Side-chain replacements in a minibinder against a LisH domain-containing protein

The target is a LisH domain-containing protein from a marine sediment metagenome.

Target sequence: MPHIKDIDRDLYDTTLKNPAPNPGVLNYQLTLVIIEYLRVHGLKYKTCNDIVGALTNCLHEFQRQVQDPYEDEKIAENGNVYAAMVTPPVV

Starting binder sequence: GYSEDEKIARELIAIFILIYRIALGPMDDEAVEENFNMFADVYLELGGKLSREELRRIYDEVLNQ

Structure prediction before any mutation:
């Protein structure tokens, strides 16, 4: 993970003062972050692509760091689902 | 659908649908209406050039992809 300078982390770590208590508020907070990014950088195709890239990278990091270890544990318990199925199709 | 204005709308629609599905799961008919209205209000407020009628057509296309 690229190192963000300590002073920059302090500035940006505190942008959310009220943690979301449920998925509905989480959806709202994510939407507000997206809207502010659009407001600052403009309603442009590049800005939209930046947003898609950020969301995709964030999801990928979560899957790599959190869900993939959980899924490996689940496979160990229940067996390999793909071993009981055909090879996943090529896209 | 090949204009720059339509490309921007389609991208923003996809973003609003994605955020909703990640946070709340599948959209029922009421959620679709709410999601569309939020997207359209933001698009127009930020200076988008397409009409709300055009946005509805494009939204439905993206939703059904």
């Amino acid at each position: 993970m690229p190192h963000i300078k300590d002073i920059d982390r302090d500035l940006y770590d505190t942008t959310l003062k009220n943690p979301a208590p449920n998925p509905g508020v989480l959806n709202y907070q994510l939407t507000l972050v997206i809207i502010e990014y659009l407001r600052v950088h403009g309603l442009k195709y590049k800005t939209c692509n930046d947003i898609v890239g950020a969301l995709t990278n964030c999801l990928h990091e979560f899957q790599r760091q959190v869900q993939d270890p959980y899924e490996d544990e689940k496979i160990a318990e229940n067996g390999n689902v793909y071993a009981a199925m055909v090879t996943p199709p090529v896209v | 659908g090949y204009s720059e204005d339509e490309k921007i709308a389609r991208e923003l629609i996809a973003i609003f649908i994605l955020i909703y599905r990640i946070a709340l799961g599948p959209m029922d008919d009421e959620a679709v209406e709410e999601n569309f209205n939020m997207f359209a209000d933001v698009y127009l407020e930020l200076g988008g050039k397409l009409s709300r009628e055009e946005l509805r057509r494009i939204y439905d296309e993206v939703l059904n992809q």

All structures here are model-generated, and the effects on binding are predicted from them rather than measured.

The first mutant carries Ile15Ala, in the binder's first helix, and predicted binding moves sharply upward. Ile15 rests against target Cys48, Ile51 and Val52, whereas alanine only grazes target Ile34, Ile51, Val52 and Leu55. Farther along the helix, binder Ile22 gains a contact with target Leu59. The smaller side chain probably lets the helix settle more comfortably against this hydrophobic surface. This mutant becomes the template, the best design so far, on which the next replacement is made.

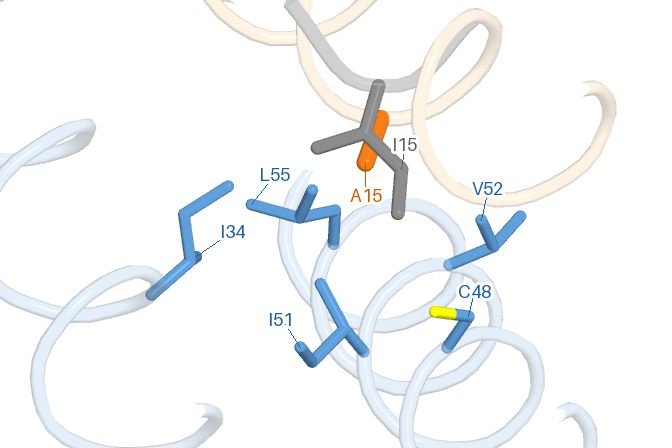
Ile15Ala, with the old side chain in gray, the new one in orange, and target Ile34, Cys48, Ile51, Val52 and Leu55 in blue. Only one of the repeated predictions is pictured each time, with dashes for its possible hydrogen bonds; the discussion ignores those that don't recur across predictions.

With Ala15Leu, the binder is predicted to grip the target far worse. Alanine's light contacts cannot be compared with those of leucine, because the model cannot place this mutant reliably. Since isoleucine and leucine both fare much worse than alanine, the likely problem is a lack of room. The template keeps Ala15.

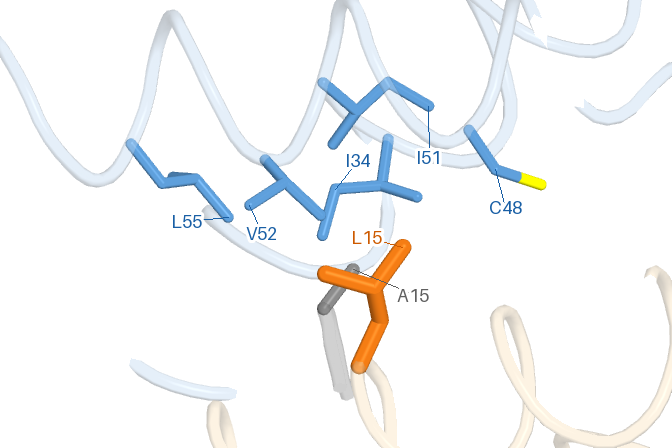
Ala15Leu beside target Ile34, Cys48, Ile51, Val52 and Leu55.

The Glu34Ser mutant, altered in the binder's second helix, comes out about level with the template in predicted affinity. Neither glutamate nor serine makes a lasting contact with the target, so removing the charge plausibly goes unfelt at the interface. The replacement is not kept.

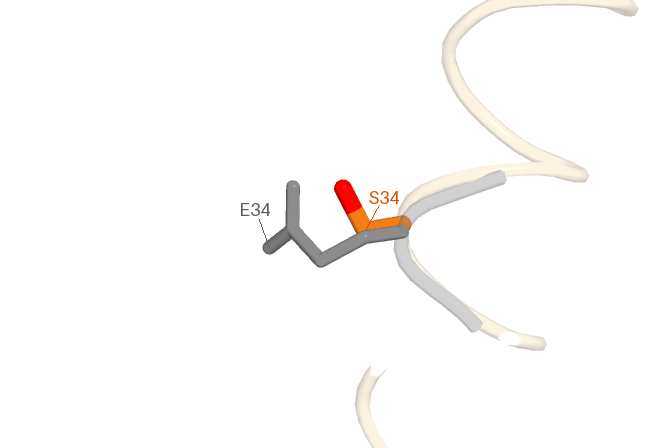
Glu34Ser, with no target residue near enough to be drawn.

Relative to the template, Tyr20His is expected to bind about the same. Both rings, borne on the first helix, merely brush target Asn27. Histidine offers different hydrogen-bonding groups, but there is no sign that it finds a partner for them. The binder retains Tyr20.

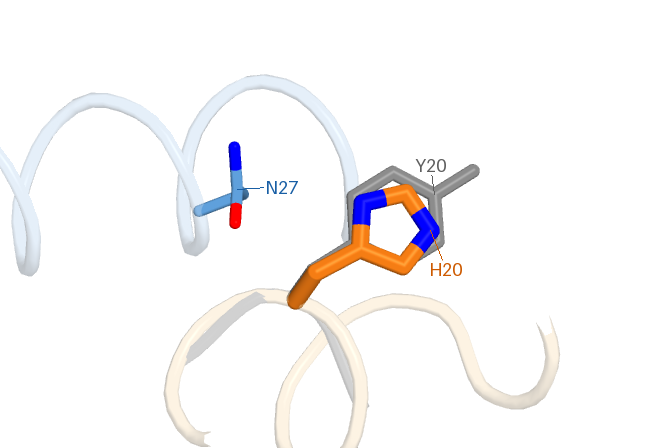
Tyr20His near target Asn27.

The thing to know about Ala14Lys is that it strengthens the modelled interaction. Alanine and lysine alike only skim target Val52, so the contacts do not explain the gain. Adding a positive charge to an acidic binder might improve its electrostatics, though that is conjecture. Lys14 joins Ala15 in the template.

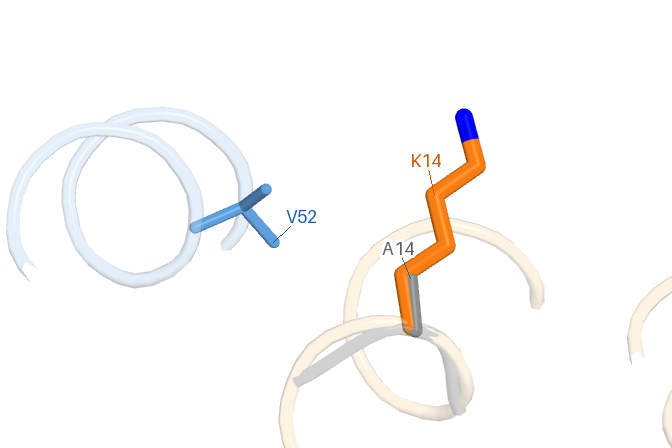
Ala14Lys near target Val52.

The model estimates that Ala23Gly diminishes binding. Ala23, late in the binder's first helix, sits against target Leu26 and Asn27, while glycine manages only a faint touch on target Pro23. Binder Leu24 also loses its contact with target Gly24. Glycine removes a methyl group and tends to loosen helices, and either effect could contribute. Ala23 stays.

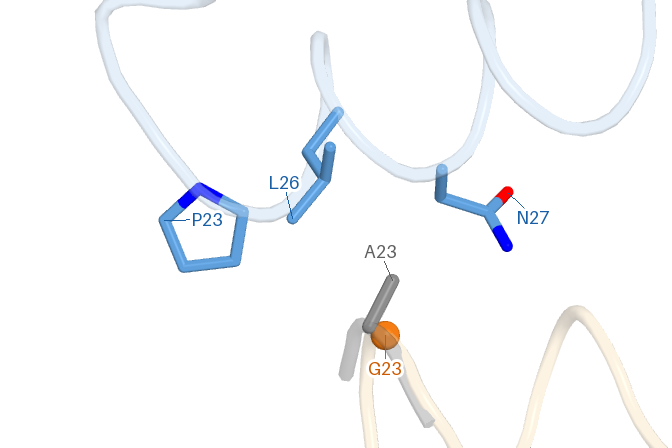
Ala23Gly with target Pro23, Leu26 and Asn27.

For Tyr43Trp, in the second helix, the direction of predicted binding is downward. Either ring lies against target Leu43, so the contacts offer no clear cause. The larger indole reaches no new partner and may simply be harder to accommodate. The template keeps Tyr43.

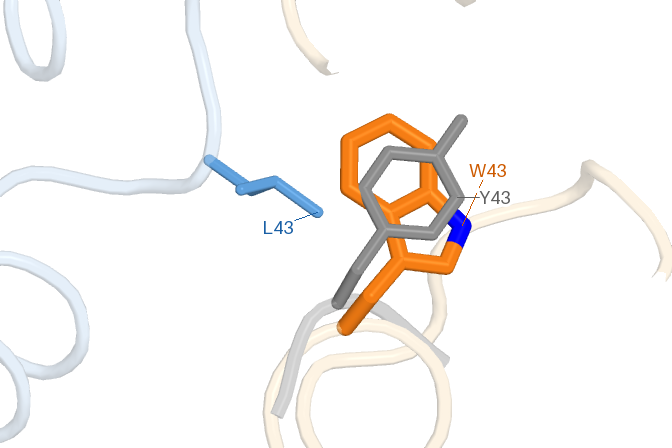
Tyr43Trp beside target Leu43.

With Lys7Ile, the binder's computed grip on the target is weaker. Both side chains lean on target Tyr45 from early in the first helix. Binder Glu11 even gains contacts with target Asn49 and Val52, including a hydrogen bond to the asparagine, so added contacts need not mean a better design. Isoleucine branches at its beta carbon, next to the backbone, which may suit this helical site poorly. The replacement is dropped.

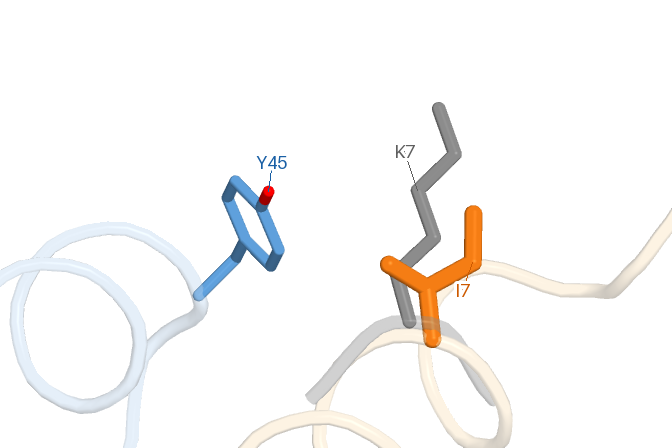
Lys7Ile beside target Tyr45.

The Met38Ile mutant shows roughly unchanged predicted affinity. Methionine reaches from the second helix to target Thr31, which the shorter isoleucine hardly meets, and binder Leu24 loses touch with target Gly24. Neither contact appears to matter much. The template stays as it is.

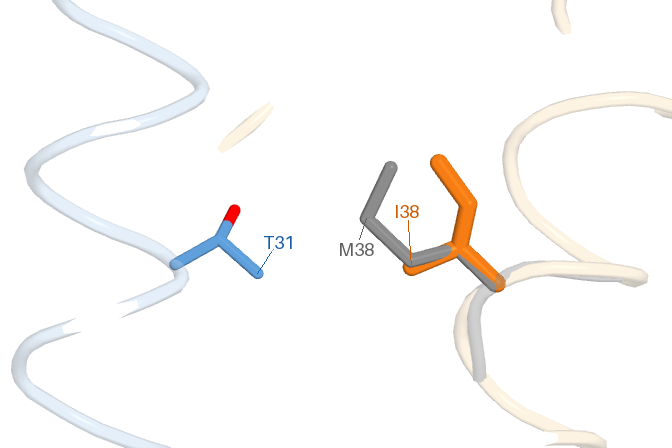
Met38Ile near target Thr31.

Compared with the template, Glu11Ile is expected to bind far worse. Glu11, in the binder's first helix, lies against target Tyr45 and Cys48. Isoleucine keeps both and adds target Val52, so lost contacts cannot account for the drop. Glutamate's charge or polarity may be useful here. It forms a hydrogen bond to target Tyr45 in the starting design, although that bond is not seen in the present template. Glu11 is retained.

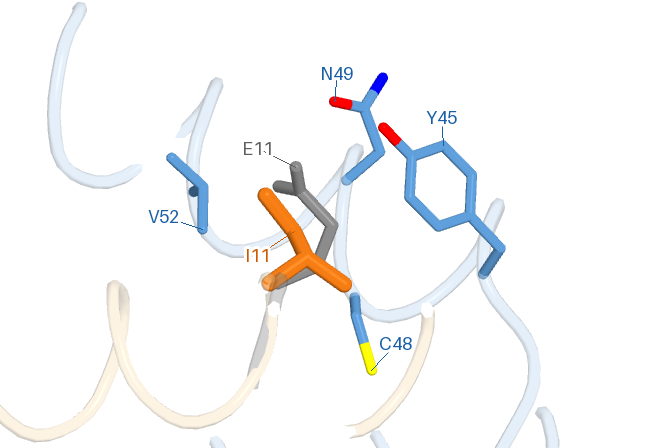
Glu11Ile with target Tyr45, Cys48, Asn49 and Val52.

The point about Lys7Arg is that it leaves the predicted interaction essentially alone. Arginine, like lysine, is long, flexible and positively charged, and it preserves the contact with target Tyr45. Binder Leu24 again parts from target Gly24 at no evident cost. The template keeps Lys7.

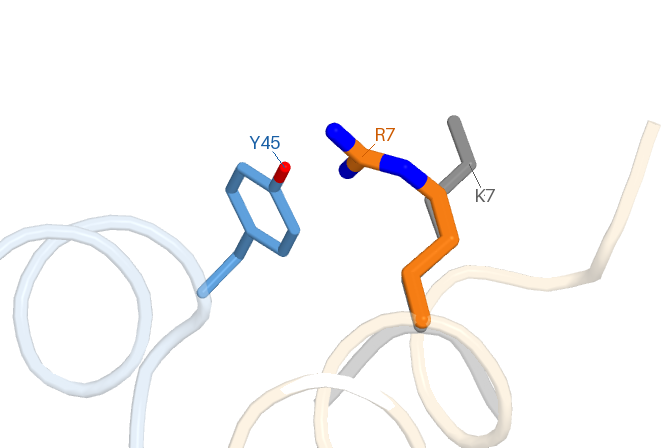
Lys7Arg beside target Tyr45.

By the model's estimate, Leu24Glu boosts binding. At the end of the first helix, leucine contacts target Pro23, Gly24 and Asn27. Glutamate keeps these neighbours and adds a hydrogen bond to that asparagine. A carboxylate is a good partner for an amide, so this bond is a plausible source of the gain, which comes even though binder Met38 loses its contact with target Thr31. Glu24 enters the template alongside Lys14 and Ala15.

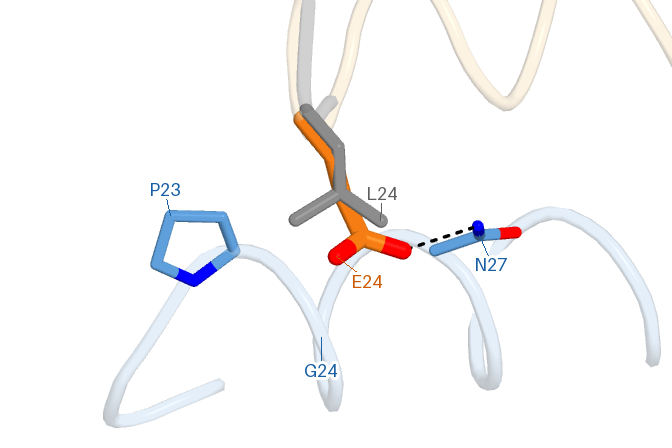
Leu24Glu with target Pro23, Gly24 and Asn27.

Glu11Ala sends predicted binding downward. Alanine still meets target Tyr45 and Cys48, and binder Met38 regains target Thr31, so the contacts again leave the loss unexplained. Because alanine is small and favors helices, crowding or a weakened helix is an unlikely cause. Taken with the isoleucine result, this suggests that the glutamate side chain itself contributes. The replacement is set aside.

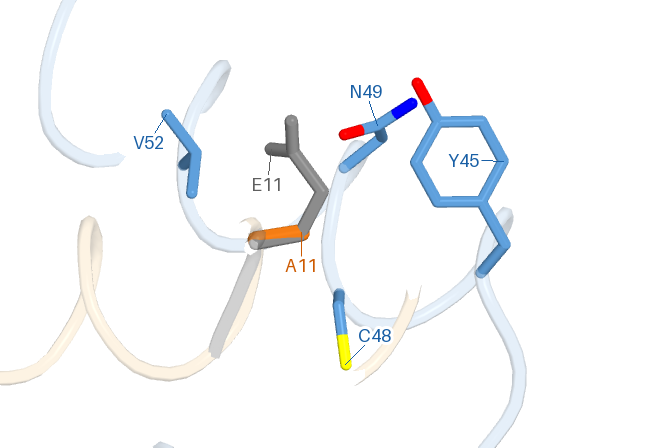
Glu11Ala with target Tyr45, Cys48, Asn49 and Val52.

With Ala23Gly, now made on the template containing Glu24, the binder is predicted to hold the target far less well. As before, contacts with target Leu26 and Asn27 give way to a glancing touch on target Pro23. Binder Met38 returns to target Thr31 without making up the loss. The penalty is larger this time, perhaps because a flexible glycine makes the neighbouring Glu24 harder to hold in position. Ala23 remains.

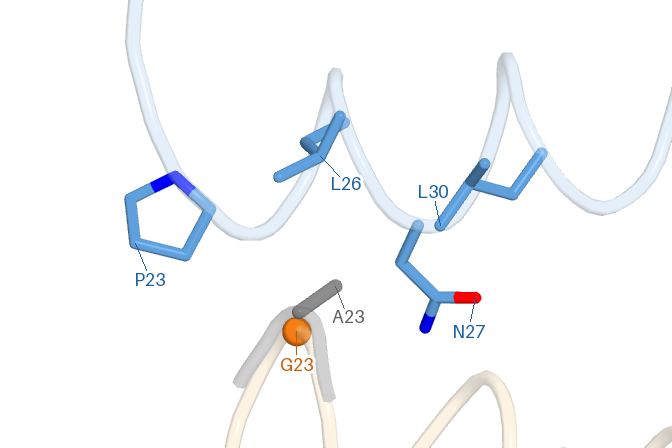
Ala23Gly with target Pro23, Leu26, Asn27 and Leu30.

The Val42Ile mutant is about at parity with the template in predicted affinity. Both branched hydrophobic side chains reach from the second helix to target Ile35. The extra carbon seems to fit but finds no new partner, and the binder keeps Val42.

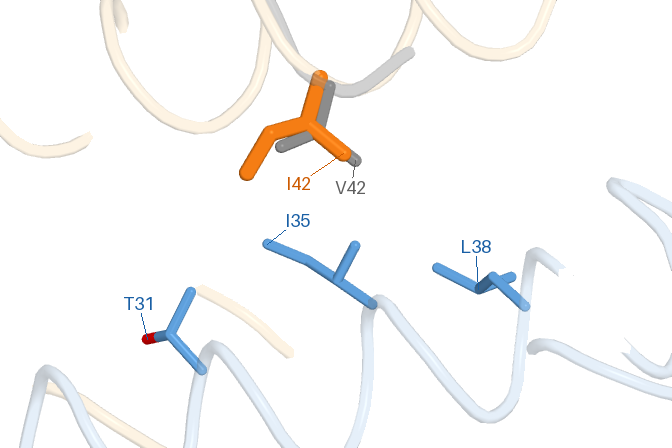
Val42Ile with target Thr31, Ile35 and Leu38.

Relative to the template, Lys7Leu is predicted to bind much the same. Leucine maintains the contact with target Tyr45, so a positive charge appears unnecessary here. Lysine, arginine and leucine are all unbranched at the beta carbon, which supports shape as the reason for isoleucine's poorer result, although that came on an earlier template. Lys7 stays.

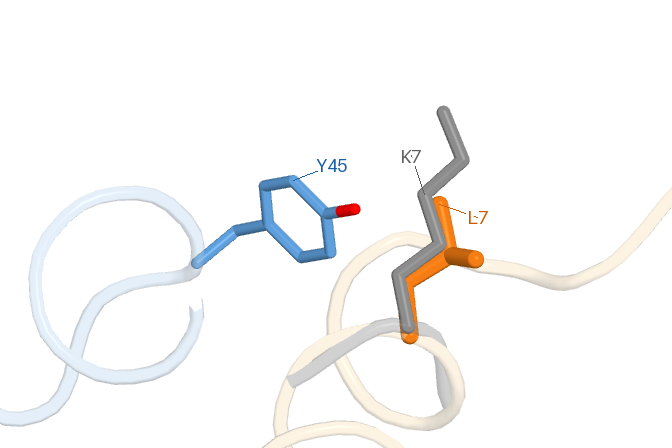
Lys7Leu beside target Tyr45.

The thing to know about Ile19Tyr is that it greatly weakens the modelled interaction. Ile19, on the binder's first helix, nestles among target Asn27, Leu30, Ile34 and Leu55. Tyrosine keeps these and also reaches target Thr31, forming a hydrogen bond to it. Elsewhere, binder Glu11, Ala15 and Tyr20 gain contacts with target Val52, Ile51 and Asn27, respectively. However, binder Lys7 loses target Tyr45, and binder Phe16 loses target Thr31 and Ile34. The bulky ring probably shifts the helix, at a cost the new bond cannot repay. The template keeps Ile19.

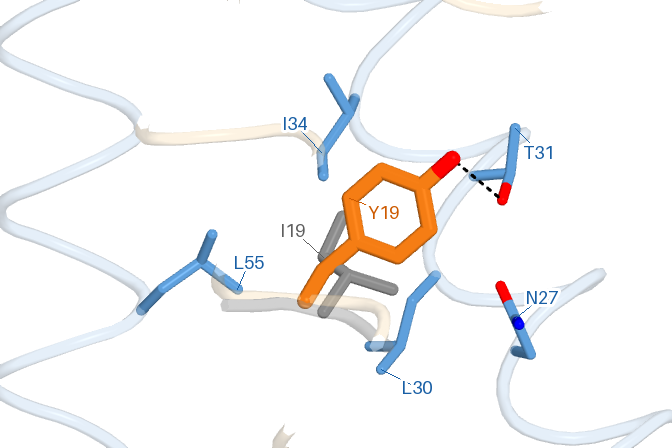
Ile19Tyr among target Asn27, Leu30, Thr31, Ile34 and Leu55.

The model estimates that Glu11Ile, repeated on the template containing Glu24, reduces binding, though less severely than before. Isoleucine keeps glutamate's contacts with target Tyr45 and Cys48 and adds target Asn49 and Val52, while binder Met38 regains target Thr31. Once more, broader contact seems unable to substitute for the acidic side chain. Glu11 stays.

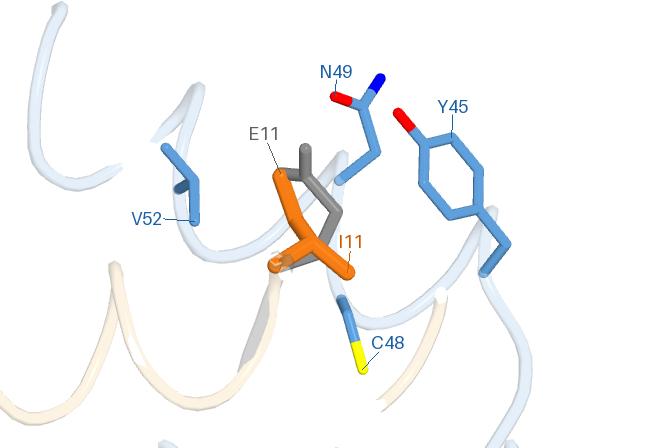
Glu11Ile beside target Tyr45, Cys48, Asn49 and Val52.

The best design overall carries Ala14Lys, Ile15Ala and Leu24Glu. It is predicted to bind far better than the starting binder, and its interface is modelled with confidence.

Final binder sequence: GYSEDEKIARELIKAFILIYRIAEGPMDDEAVEENFNMFADVYLELGGKLSREELRRIYDEVLNQ

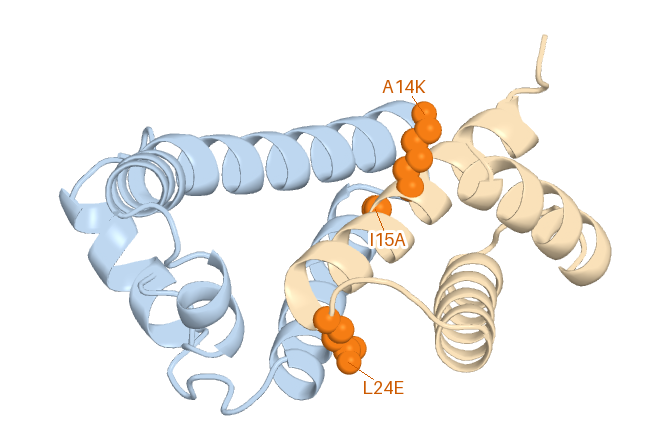
The whole final complex, with the target in pale blue, the binder in pale orange, and the side chains from Ala14Lys, Ile15Ala and Leu24Glu as orange spheres.

For this target, the predictions favor a helix with a closely fitted hydrophobic face. At its centre, binder Ile19 sits among target Asn27, Leu30, Ile34 and Leu55, and binder Phe16 covers target Thr31 and Ile34. Binder Leu12 meets target Leu38 and Cys48, binder Leu18 meets target Leu55, and binder Ile8 lies along target Leu43, Lys44 and Tyr45. From the second helix, binder Val42, Tyr43 and Leu46 cover the patch formed by target Ile35, Leu38 and Leu43. Of these binder positions, only 19, 42 and 43 are tested by replacement, so the case for the others rests on modelled contacts.

The predictions also favor small side chains at binder positions 15 and 23, where alanine seems to leave room at the former and supply a useful methyl group at the latter. Glutamate is preferred at binder position 24, where it hydrogen-bonds to target Asn27, and at position 11, beside target Tyr45 and Cys48. Lysine is favored over alanine at binder position 14 for reasons the contacts do not reveal, while position 7 accepts lysine, arginine or leucine.

The binder choices that the predictions disfavor are leucine or isoleucine at 15, tyrosine at 19, glycine at 23, isoleucine or alanine at 11, isoleucine at 7 and tryptophan at 43. Several of these add contacts and still lower predicted binding, so matching a side chain's size and polarity to its site appears to matter more than touching more of the target.